Substitutions in a minibinder against a Cocleimonas 8-oxo-dGTP diphosphatase

The target is 8-oxo-dGTP diphosphatase from Cocleimonas, possibly a single domain of it.

Target sequence: MIIRVAVAAIINQDKEVLIAKRSKDQHQGNKWEFPGGKVEANETSQEALHREIMEELGIDIQSSSEMTSITHEYIEENPDNSKTVILDVFDVRDWRGEPKGVEGQPIRWVTVSEIDDYEFPIANVEIVNIIKHL

Starting minibinder: ESVERVIRDIIEIIEEIIELVAEIGDEQLAQFLRDYIREFEEILRRGADLELLQNVRQRMRYLLEFLRHRAEKMRRRRGGRRRR

The predicted pose of the binder on its target:
């Protein structure tokens, strides 16, 4: 099973990146993530990026470019439970509107020096490293 | 691809966005549409550059797809008992 996820590295003029917390602090509390979501049937990854970011943050992306694609394979004893997760990471520098947690979730702008103070799921750690080297 | 074709596409996209924004009833979405219309008019005034027209068309297509998705989701919630 292949799951494709579009992920936004939203970066402002001060070189801060936007991170968001799920509204209920799901697994493990206090974890942060880069905004994004699953790519649905009948849409491209870039289409999913624009849709999910509007849904989550209320902004209309004006430019985005794919930075990288990160593949994670989760192999299970029962192969029917195995999955491949592909993260398509986009550099987003231009948008209309003011970002807000549309569902009430906390959001924060963080610098590269601050980003290590935040706890991320393992899948997002590779994205952190990419952002540090921009 | 011709300038005239792209302009026609943009007008059709605007017409559909107008309908969807009215259905959804969200002022921020209406503001995004007004910003696109202003940008489209500016491009036309400055000589209808094909690359600029193609770029705004694509960004409006993203907004259109979001609006279609949002409106379909709203209709499914209203008709969530259609299988009964």
């Amino acid at each position: 099973m292949i799951i494709r996820v579009a992920v936004a590295a939203i970066i402002n003029q001060d070189k801060e990146v936007l991170i968001a917390k799920r509204s209920k602090d799901q697994h493990q509390g206090n974890k942060w993530e880069f905004p994004g979501g699953k790519v649905e049937a009948n849409e491209t990854s870039q289409e999913a990026l624009h849709r999910e970011i509007m849904e989550e943050l209320g902004i209309d992306i004006q430019s985005s470019s794919e930075m990288t694609s990160i593949t994670h394979e989760y192999i299970e004893e029962n192969p029917d439970n195995s999955k491949t997760v592909i993260l398509d990471v986009f550099d987003v520098r231009d948008w209309r509107g003011e970002p807000k947690g549309v569902e009430g979730q906390p959001i924060r702008w963080v610098t590269v020096s601050e980003i290590d103070d935040y706890e991320f799921p393992i899948a997002n750690v590779e994205i952190v490293n990419i952002i540090k080297h921009l | 691809e011709s300038v005239e074709r792209v302009i026609r596409d943009i007008i059709e996209i605007i017409e559909e966005i107008i309908e969807l924004v009215a259905e959804i009833g969200d002022e921020q979405l209406a503001q995004f549409l007004r910003d696109y219309i202003r940008e489209f008019e500016e491009i036309l005034r400055r000589g209808a550059d094909l690359e600029l027209l193609q770029n705004v068309r694509q960004r409006m297509r993203y907004l259109l797809e979001f609006l279609r998705h949002r409106a379909e989701k709203m209709r499914r919630r209203r008709g969530g008992r259609r299988r009964r």

Every structure and every change in binding described here comes from a computer model, and none has been measured.

We begin with Tyr62Asp, on the binder's third helix, and predicted binding is much weaker. The tyrosine lies against Gln46, Glu47 and His50 on a target helix, whereas the variant has no reliable placement. Aspartate removes a broad ring and brings a negative charge toward the target's Glu47, and either could be costly. The starting design remains the running best.

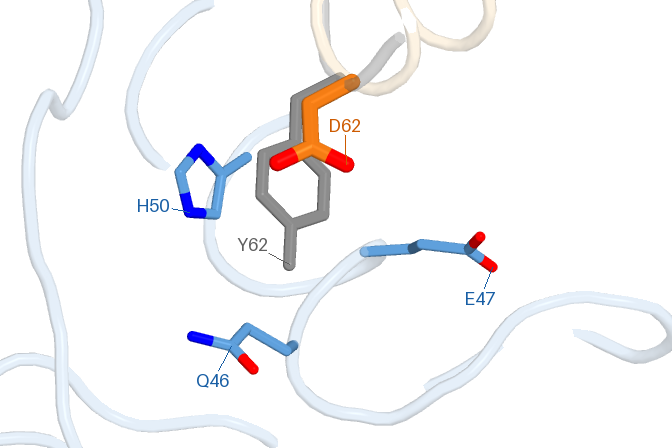
Tyr62Asp is laid onto the earlier pose by target Gln46, Glu47 and His50, with the old side chain gray, the new one orange and target residues blue. In every panel, a dashed line is a polar contact in that particular model; only those that persist from model to model count as bonds in the text.

Round two combines Glu39Val/Tyr62Ser/Phe66Tyr, which is predicted to impair binding severely. In the running best, Glu39 on helix two forms a salt bridge with the target's Arg96, and Phe66 on helix three rests on the target's Met54 and Glu55. The variant gives up that charge, shrinks residue 62 and adds a hydroxyl at 66. The model cannot place it with confidence, and we cannot divide the blame.

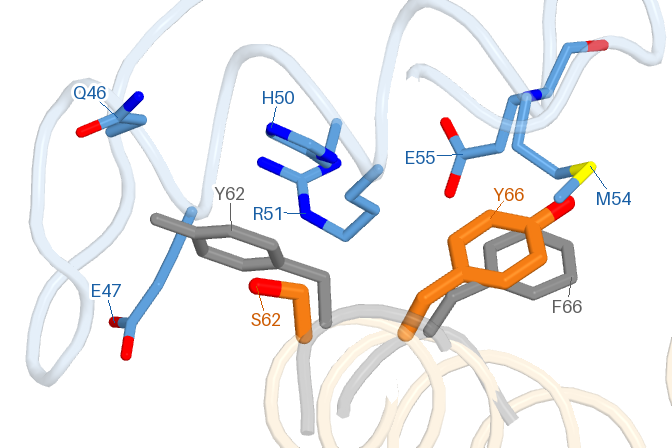
Tyr62Ser and Phe66Tyr are overlaid on the earlier pose with target Gln46, Glu47, His50, Arg51, Met54 and Glu55.

Next comes Leu63Phe, and predicted binding is stronger. The leucine, on helix three, only grazes the target's Met54, while phenylalanine sits properly against it. Methionine's flexible, sulfur-containing side chain is a good partner for an aromatic ring, so the gain probably comes from fuller nonpolar contact. This variant becomes the running best.

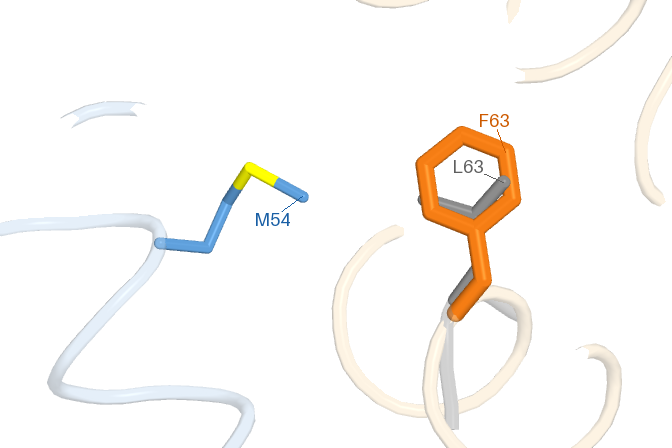
Leu63Phe is shown beside target Met54.

In round four, Leu29Phe/Glu41Arg/His69Arg is expected to hurt a great deal. On helix two, Leu29 just brushes the target's Met54, and Glu41 has no lasting contact. His69, on helix three, leans on the target's Arg51 and hydrogen-bonds to its Glu55. An arginine there might be repelled by Arg51, but with three substitutions and no dependable pose, that is only a guess. We keep the running best.

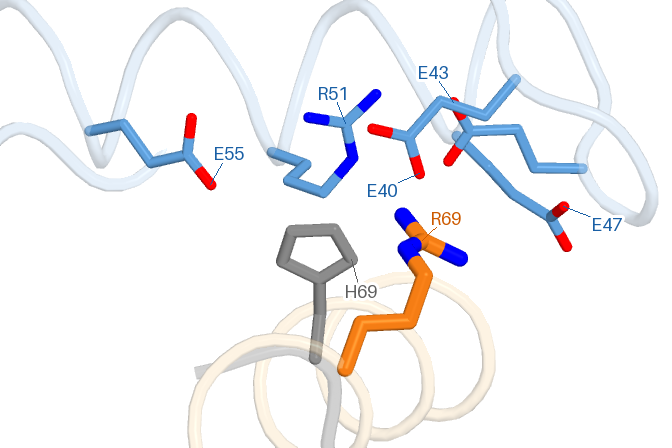
His69Arg is placed on the earlier pose among target Glu40, Glu43, Glu47, Arg51 and Glu55.

Phe66Met, on its own, makes predicted binding much weaker. The methionine still touches the target's Met54, but trades contact with Glu55 for contact with Arg51. A flexible chain presumably covers this stretch of target helix less well than a flat ring does, even though both are hydrophobic. Phe66 stays.

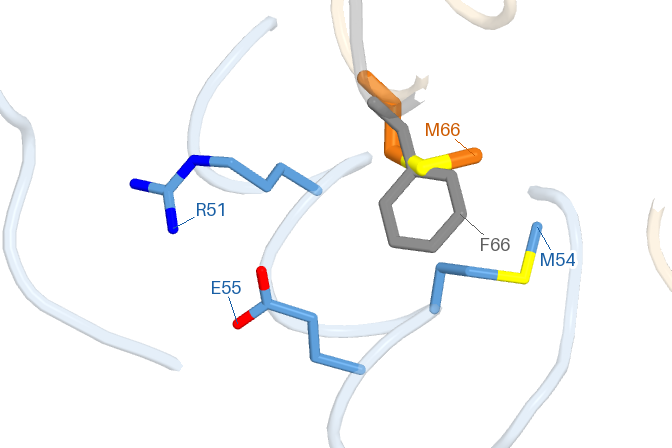
Phe66Met appears with target Arg51, Met54 and Glu55.

Round six brings Tyr36Met/Tyr62Ser/His69Glu, predicted to be very harmful. Tyr36, on helix two, lies against the target's Asp60 and hydrogen-bonds to both Asp60 and Gln62, bonds that methionine is poorly equipped to replace. Serine again removes the ring at binder position 62, and glutamate at 69 would put a negative charge near the target's Glu55. Any of these might explain why no convincing complex emerges, and the set is dropped.

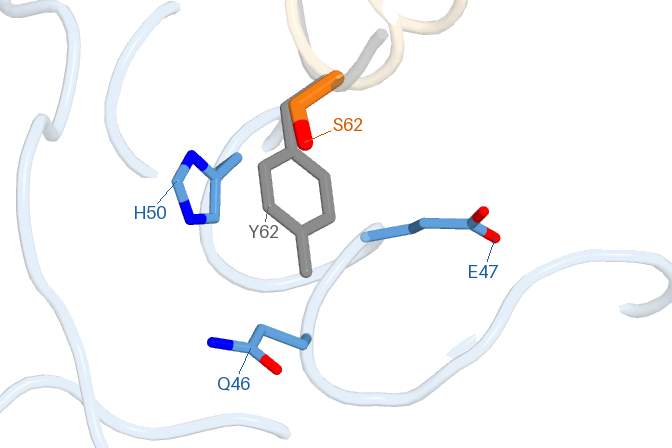
Tyr62Ser is superimposed on the earlier pose next to target Gln46, Glu47 and His50.

With Phe63Arg, predicted binding is far weaker. The ring that met the target's Met54 gives way to a long, charged side chain, and the pose becomes uncertain. Burying a charge against methionine would be expensive, which suggests that this site needs a nonpolar residue. We retain Phe63.

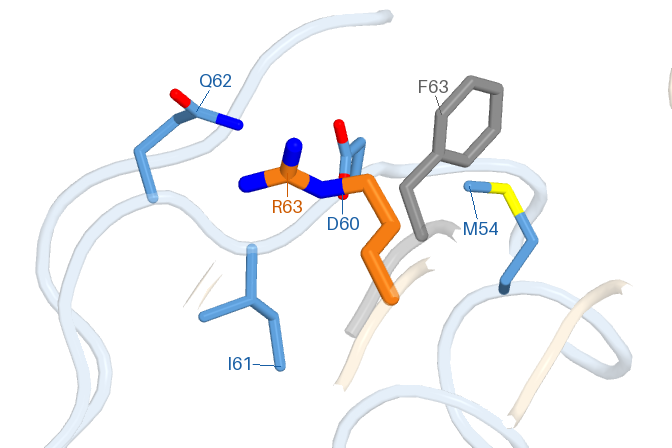
Phe63Arg is set on the earlier pose with target Met54, Asp60, Ile61 and Gln62.

Round eight, Phe32Trp/Glu39Met/His69Met, is predicted to impair binding heavily. Phe32 reaches from helix two into a site formed by the target's Met54 and its loop residues Ile59, Asp60, Arg96 and Gly97. Tryptophan may be too bulky there, but the methionines also give up the salt bridge to the target's Arg96 and the hydrogen bond to its Glu55. The variant has no trustworthy pose to separate these effects, and it is set aside.

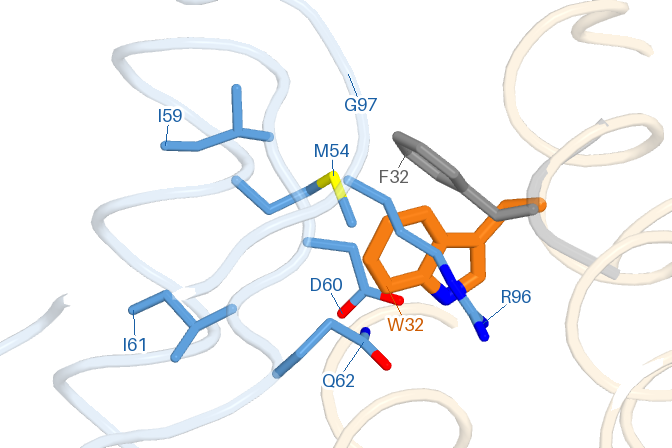
Phe32Trp is laid onto the earlier pose amid target Met54, Ile59, Asp60, Ile61, Gln62, Arg96 and Gly97.

Now we take Glu39Tyr alone, and it is expected to hurt badly. Glutamate pairs with the target's Arg96, and the tyrosine variant finds no secure position on the target. Aromatic rings can stack on arginine, but here the opposite charge seems to be worth more. Glu39 is kept.

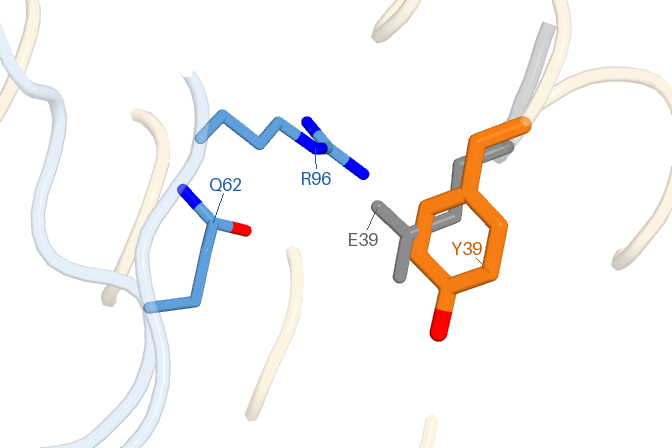
Glu39Tyr is overlaid on the earlier pose near target Gln62 and Arg96.

Round ten tries Tyr62Leu, and predicted binding is weaker. Leucine holds on to the target's Glu47 and His50 but no longer reaches Gln46. A smaller hydrophobic side chain apparently does part of the tyrosine's job, which would explain why the loss is milder than with aspartate. The running best is unchanged.

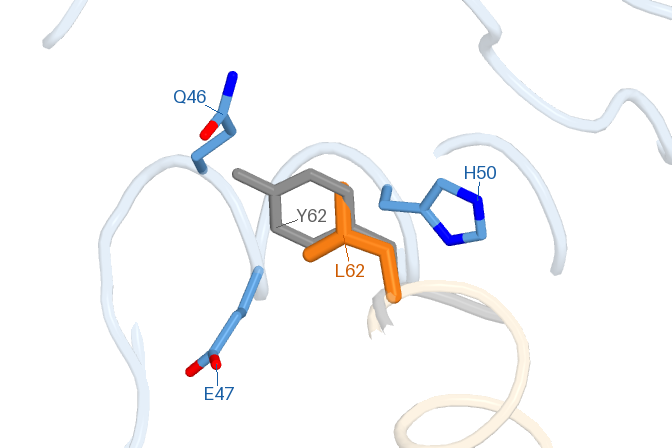
Tyr62Leu is drawn with target Gln46, Glu47 and His50.

At the same position, Tyr62His is predicted to be very harmful. Histidine touches the target's Gln46 and His50, and even hydrogen-bonds to His50, but loses Glu47. Taken with leucine and aspartate, this suggests that the site values a large, mostly nonpolar surface, and that a smaller polar ring cannot make up the difference with a hydrogen bond. Tyrosine stays in place.

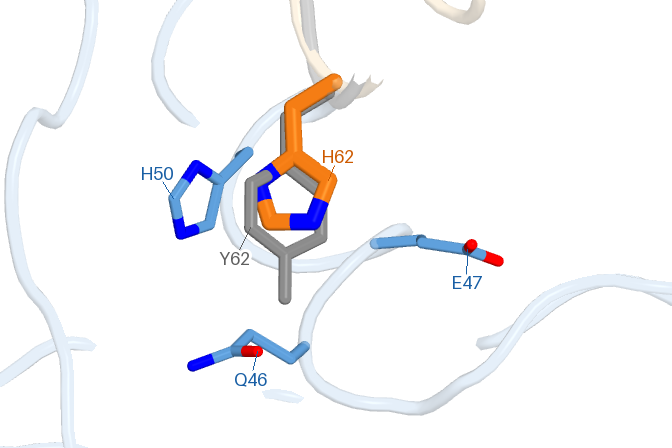
Tyr62His sits beside target Gln46, Glu47 and His50.

In round twelve, Phe32Tyr makes predicted binding much weaker. The ring keeps the target's Met54, Asp60, Arg96 and Gly97, loses Ile59, and adds hydrogen bonds to the backbone of Gly58 and Arg96. Elsewhere, the binder's Gln28 also bonds to the backbone of target Gly58, and its Tyr36 comes against target Arg96. These gains do not explain the result. Perhaps the hydroxyl is costly to take out of water, or shifts the ring away from Ile59. We stay with Phe32.

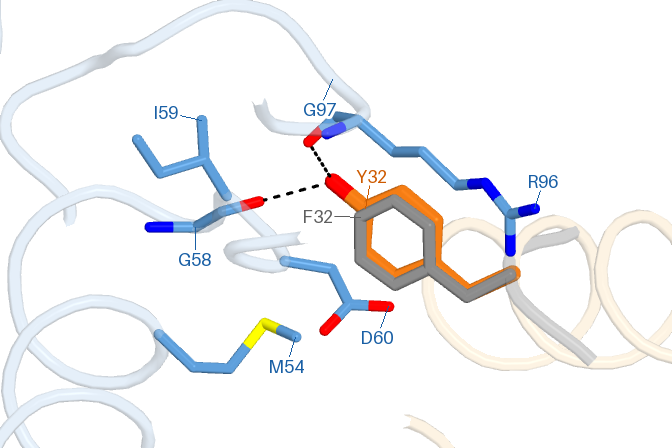
Phe32Tyr is shown among target Met54, Gly58, Ile59, Asp60, Arg96 and Gly97.

Asp35Glu/Glu39Lys/Phe66Ile follows, and is predicted to impair binding greatly. Asp35, on helix two, rests against the target's Arg96, and glutamate lengthens it. Lysine at 39 turns attraction to that arginine into likely repulsion, while isoleucine removes the ring that covers the target's Met54 and Glu55. The last two fit earlier losses at those positions, but the pose is unreliable and no single cause is isolated. None is carried forward.

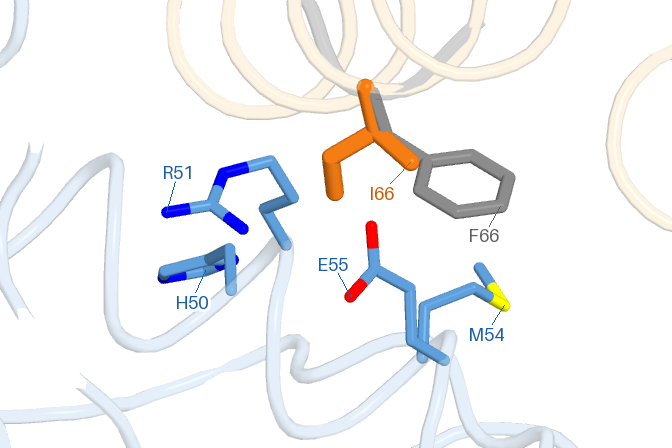
Phe66Ile is placed on the earlier pose with target His50, Arg51, Met54 and Glu55.

Round fourteen is His69Lys, and predicted binding is far weaker. Lysine replaces the hydrogen bond to the target's Glu55 with a salt bridge, but gives up contact with Arg51. The rest of the interface shifts too. The binder's Arg59 gains a salt bridge to target Asp60, and its Tyr62 picks up target Arg51 and the backbone of Glu47. Meanwhile, the binder's Phe32 loses target Met54 and Ile59, and its Tyr36 loses the bond to target Gln62. The new charge pairs seem a poor exchange for a well-seated Phe32, and His69 remains.

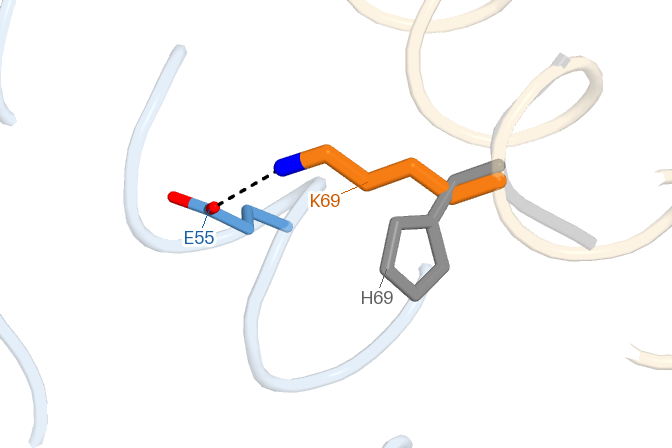
His69Lys is shown with target Glu55, the old binder being laid onto the new pose.

Then comes Phe63Tyr, which is expected to hurt severely. Only a hydroxyl is added to the ring that meets the target's Met54, yet the model no longer settles on a pose. As with arginine, the likely trouble is a polar group in a snug, nonpolar spot. The running best stands.

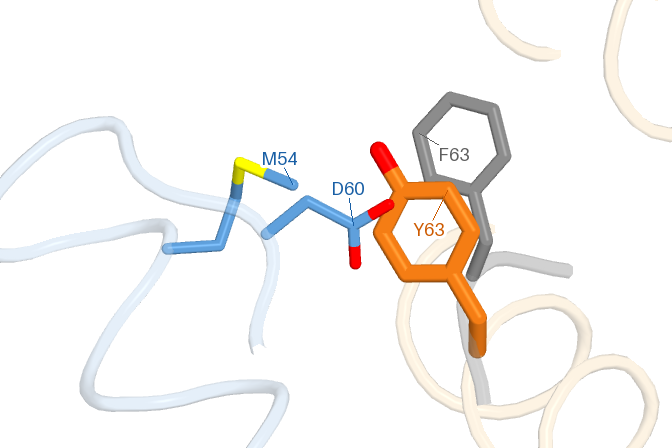
Phe63Tyr is superimposed on the earlier pose by target Met54 and Asp60.

In round sixteen, Arg34Leu is predicted to improve binding. Neither side chain at this helix-two position makes steady contact with the target, so the contacts offer no explanation. Leucine may steady the binder's own fold, or removing a positive charge may help at a distance. It joins Phe63 in the new running best.

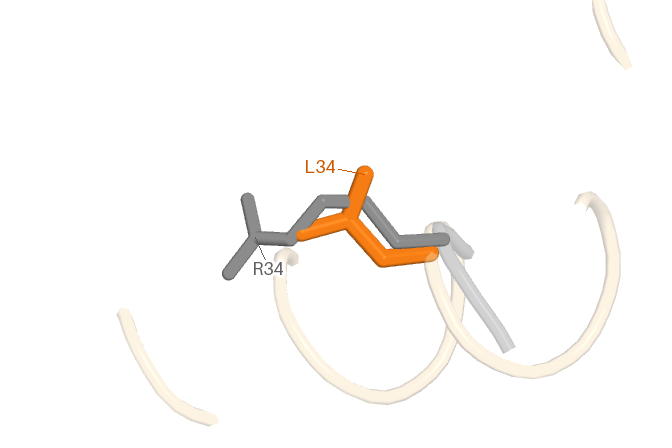
Arg34Leu is shown with no target residue close enough to draw.

With Gln31Glu/Leu52Glu/Glu65Asn, predicted binding is stronger. Position 31 on helix two and position 52 on helix three make no consistent target contact before or after. Glu65 has none either, but asparagine there hydrogen-bonds to Glu43 in a target loop. Replacing an acid with a neutral hydrogen-bond donor makes sense beside a glutamate, although we cannot credit that substitution alone. All three enter the running best.

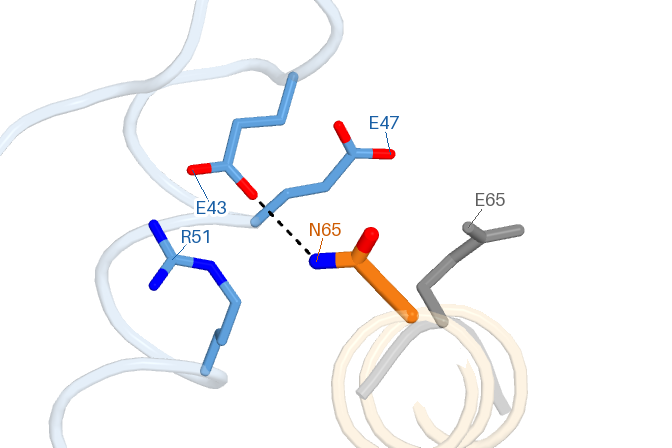
Glu65Asn appears with target Glu43, Glu47 and Arg51.

Round eighteen, Asp35Ala, is predicted to be harmless, leaving binding about the same. Alanine rests against the target's Arg96 just as aspartate does. The acid at 35 therefore seems dispensable, perhaps because the binder's Glu39 already supplies the salt bridge. With no clear gain, we keep Asp35.

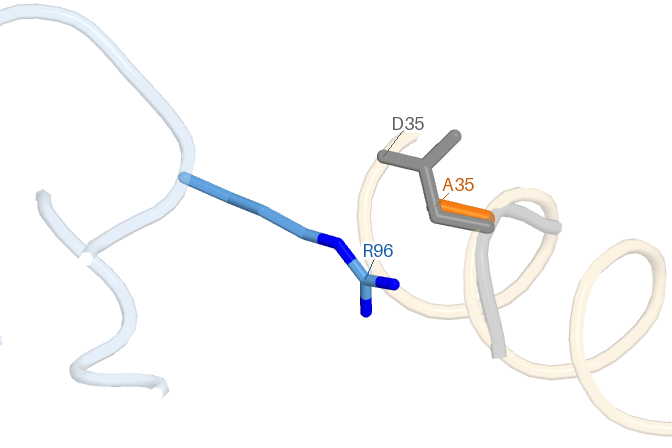
Asp35Ala is drawn next to target Arg96.

We return to Glu39Tyr, now in the updated running best, and predicted binding is weaker, though by less than before. The salt bridge to the target's Arg96 disappears, and tyrosine finds no steady contact in its place. The binder's Tyr36 also loses its hydrogen bond to target Gln62. The binder's Arg59 is no longer close to the like charge of target Arg96, but that relief apparently falls short. Glu39 is retained.

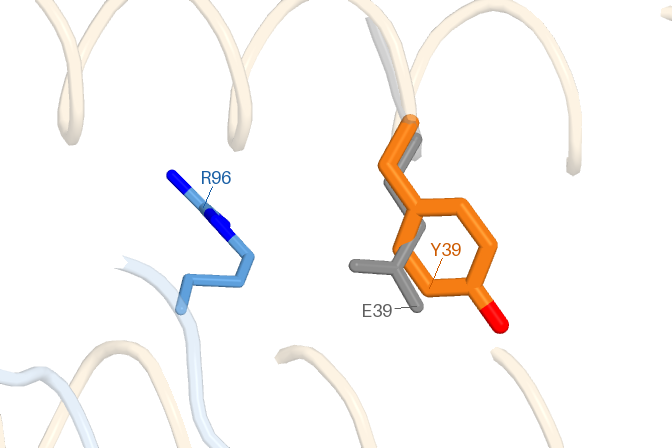
Glu39Tyr is shown beside target Arg96.

The best design overall is the one from round seventeen, carrying Gln31Glu/Arg34Leu/Leu52Glu/Leu63Phe/Glu65Asn. Its predicted binding is much stronger than that of the starting design, and its interface is modelled with confidence.

Final minibinder: ESVERVIRDIIEIIEEIIELVAEIGDEQLAEFLLDYIREFEEILRRGADLEELQNVRQRMRYFLNFLRHRAEKMRRRRGGRRRR

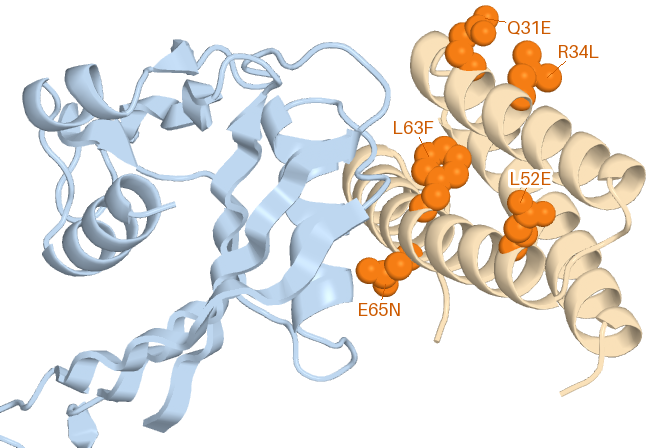
The whole final complex has the target in pale blue and the binder in pale orange, with side chains that differ from the start as orange spheres.

So what does this target want? The predictions favor phenylalanines at binder positions 32, 63 and 66, gathered around the target's Met54, with Phe32 also reaching into the neighboring loops. They favor a large ring at binder position 62, where tyrosine spans the target's Gln46, Glu47 and His50, and a glutamate at 39 to pair with the target's Arg96. Histidine is preferred at 69, where in the final model it lies against the target's Arg51 and bonds to its Glu40.

Further polar contacts surround this core. The binder's Tyr36 bonds to target Asp60 and Gln62, its Arg59 to target Gln62, and its Asn65 to target Glu43, while its Lys73 pairs with target Glu55. None of these binder residues is tested singly. Position 35 tolerates alanine, and leucine at 34 is predicted to help without a direct contact.

The predictions argue against adding a hydroxyl at binder position 32 or 63, a charge at 63, a smaller side chain at 62, methionine at 66 or lysine at 69, and against giving up the acid at 39. On this surface, an extra hydrogen bond or salt bridge is not expected to pay if it comes at the cost of the aromatic packing.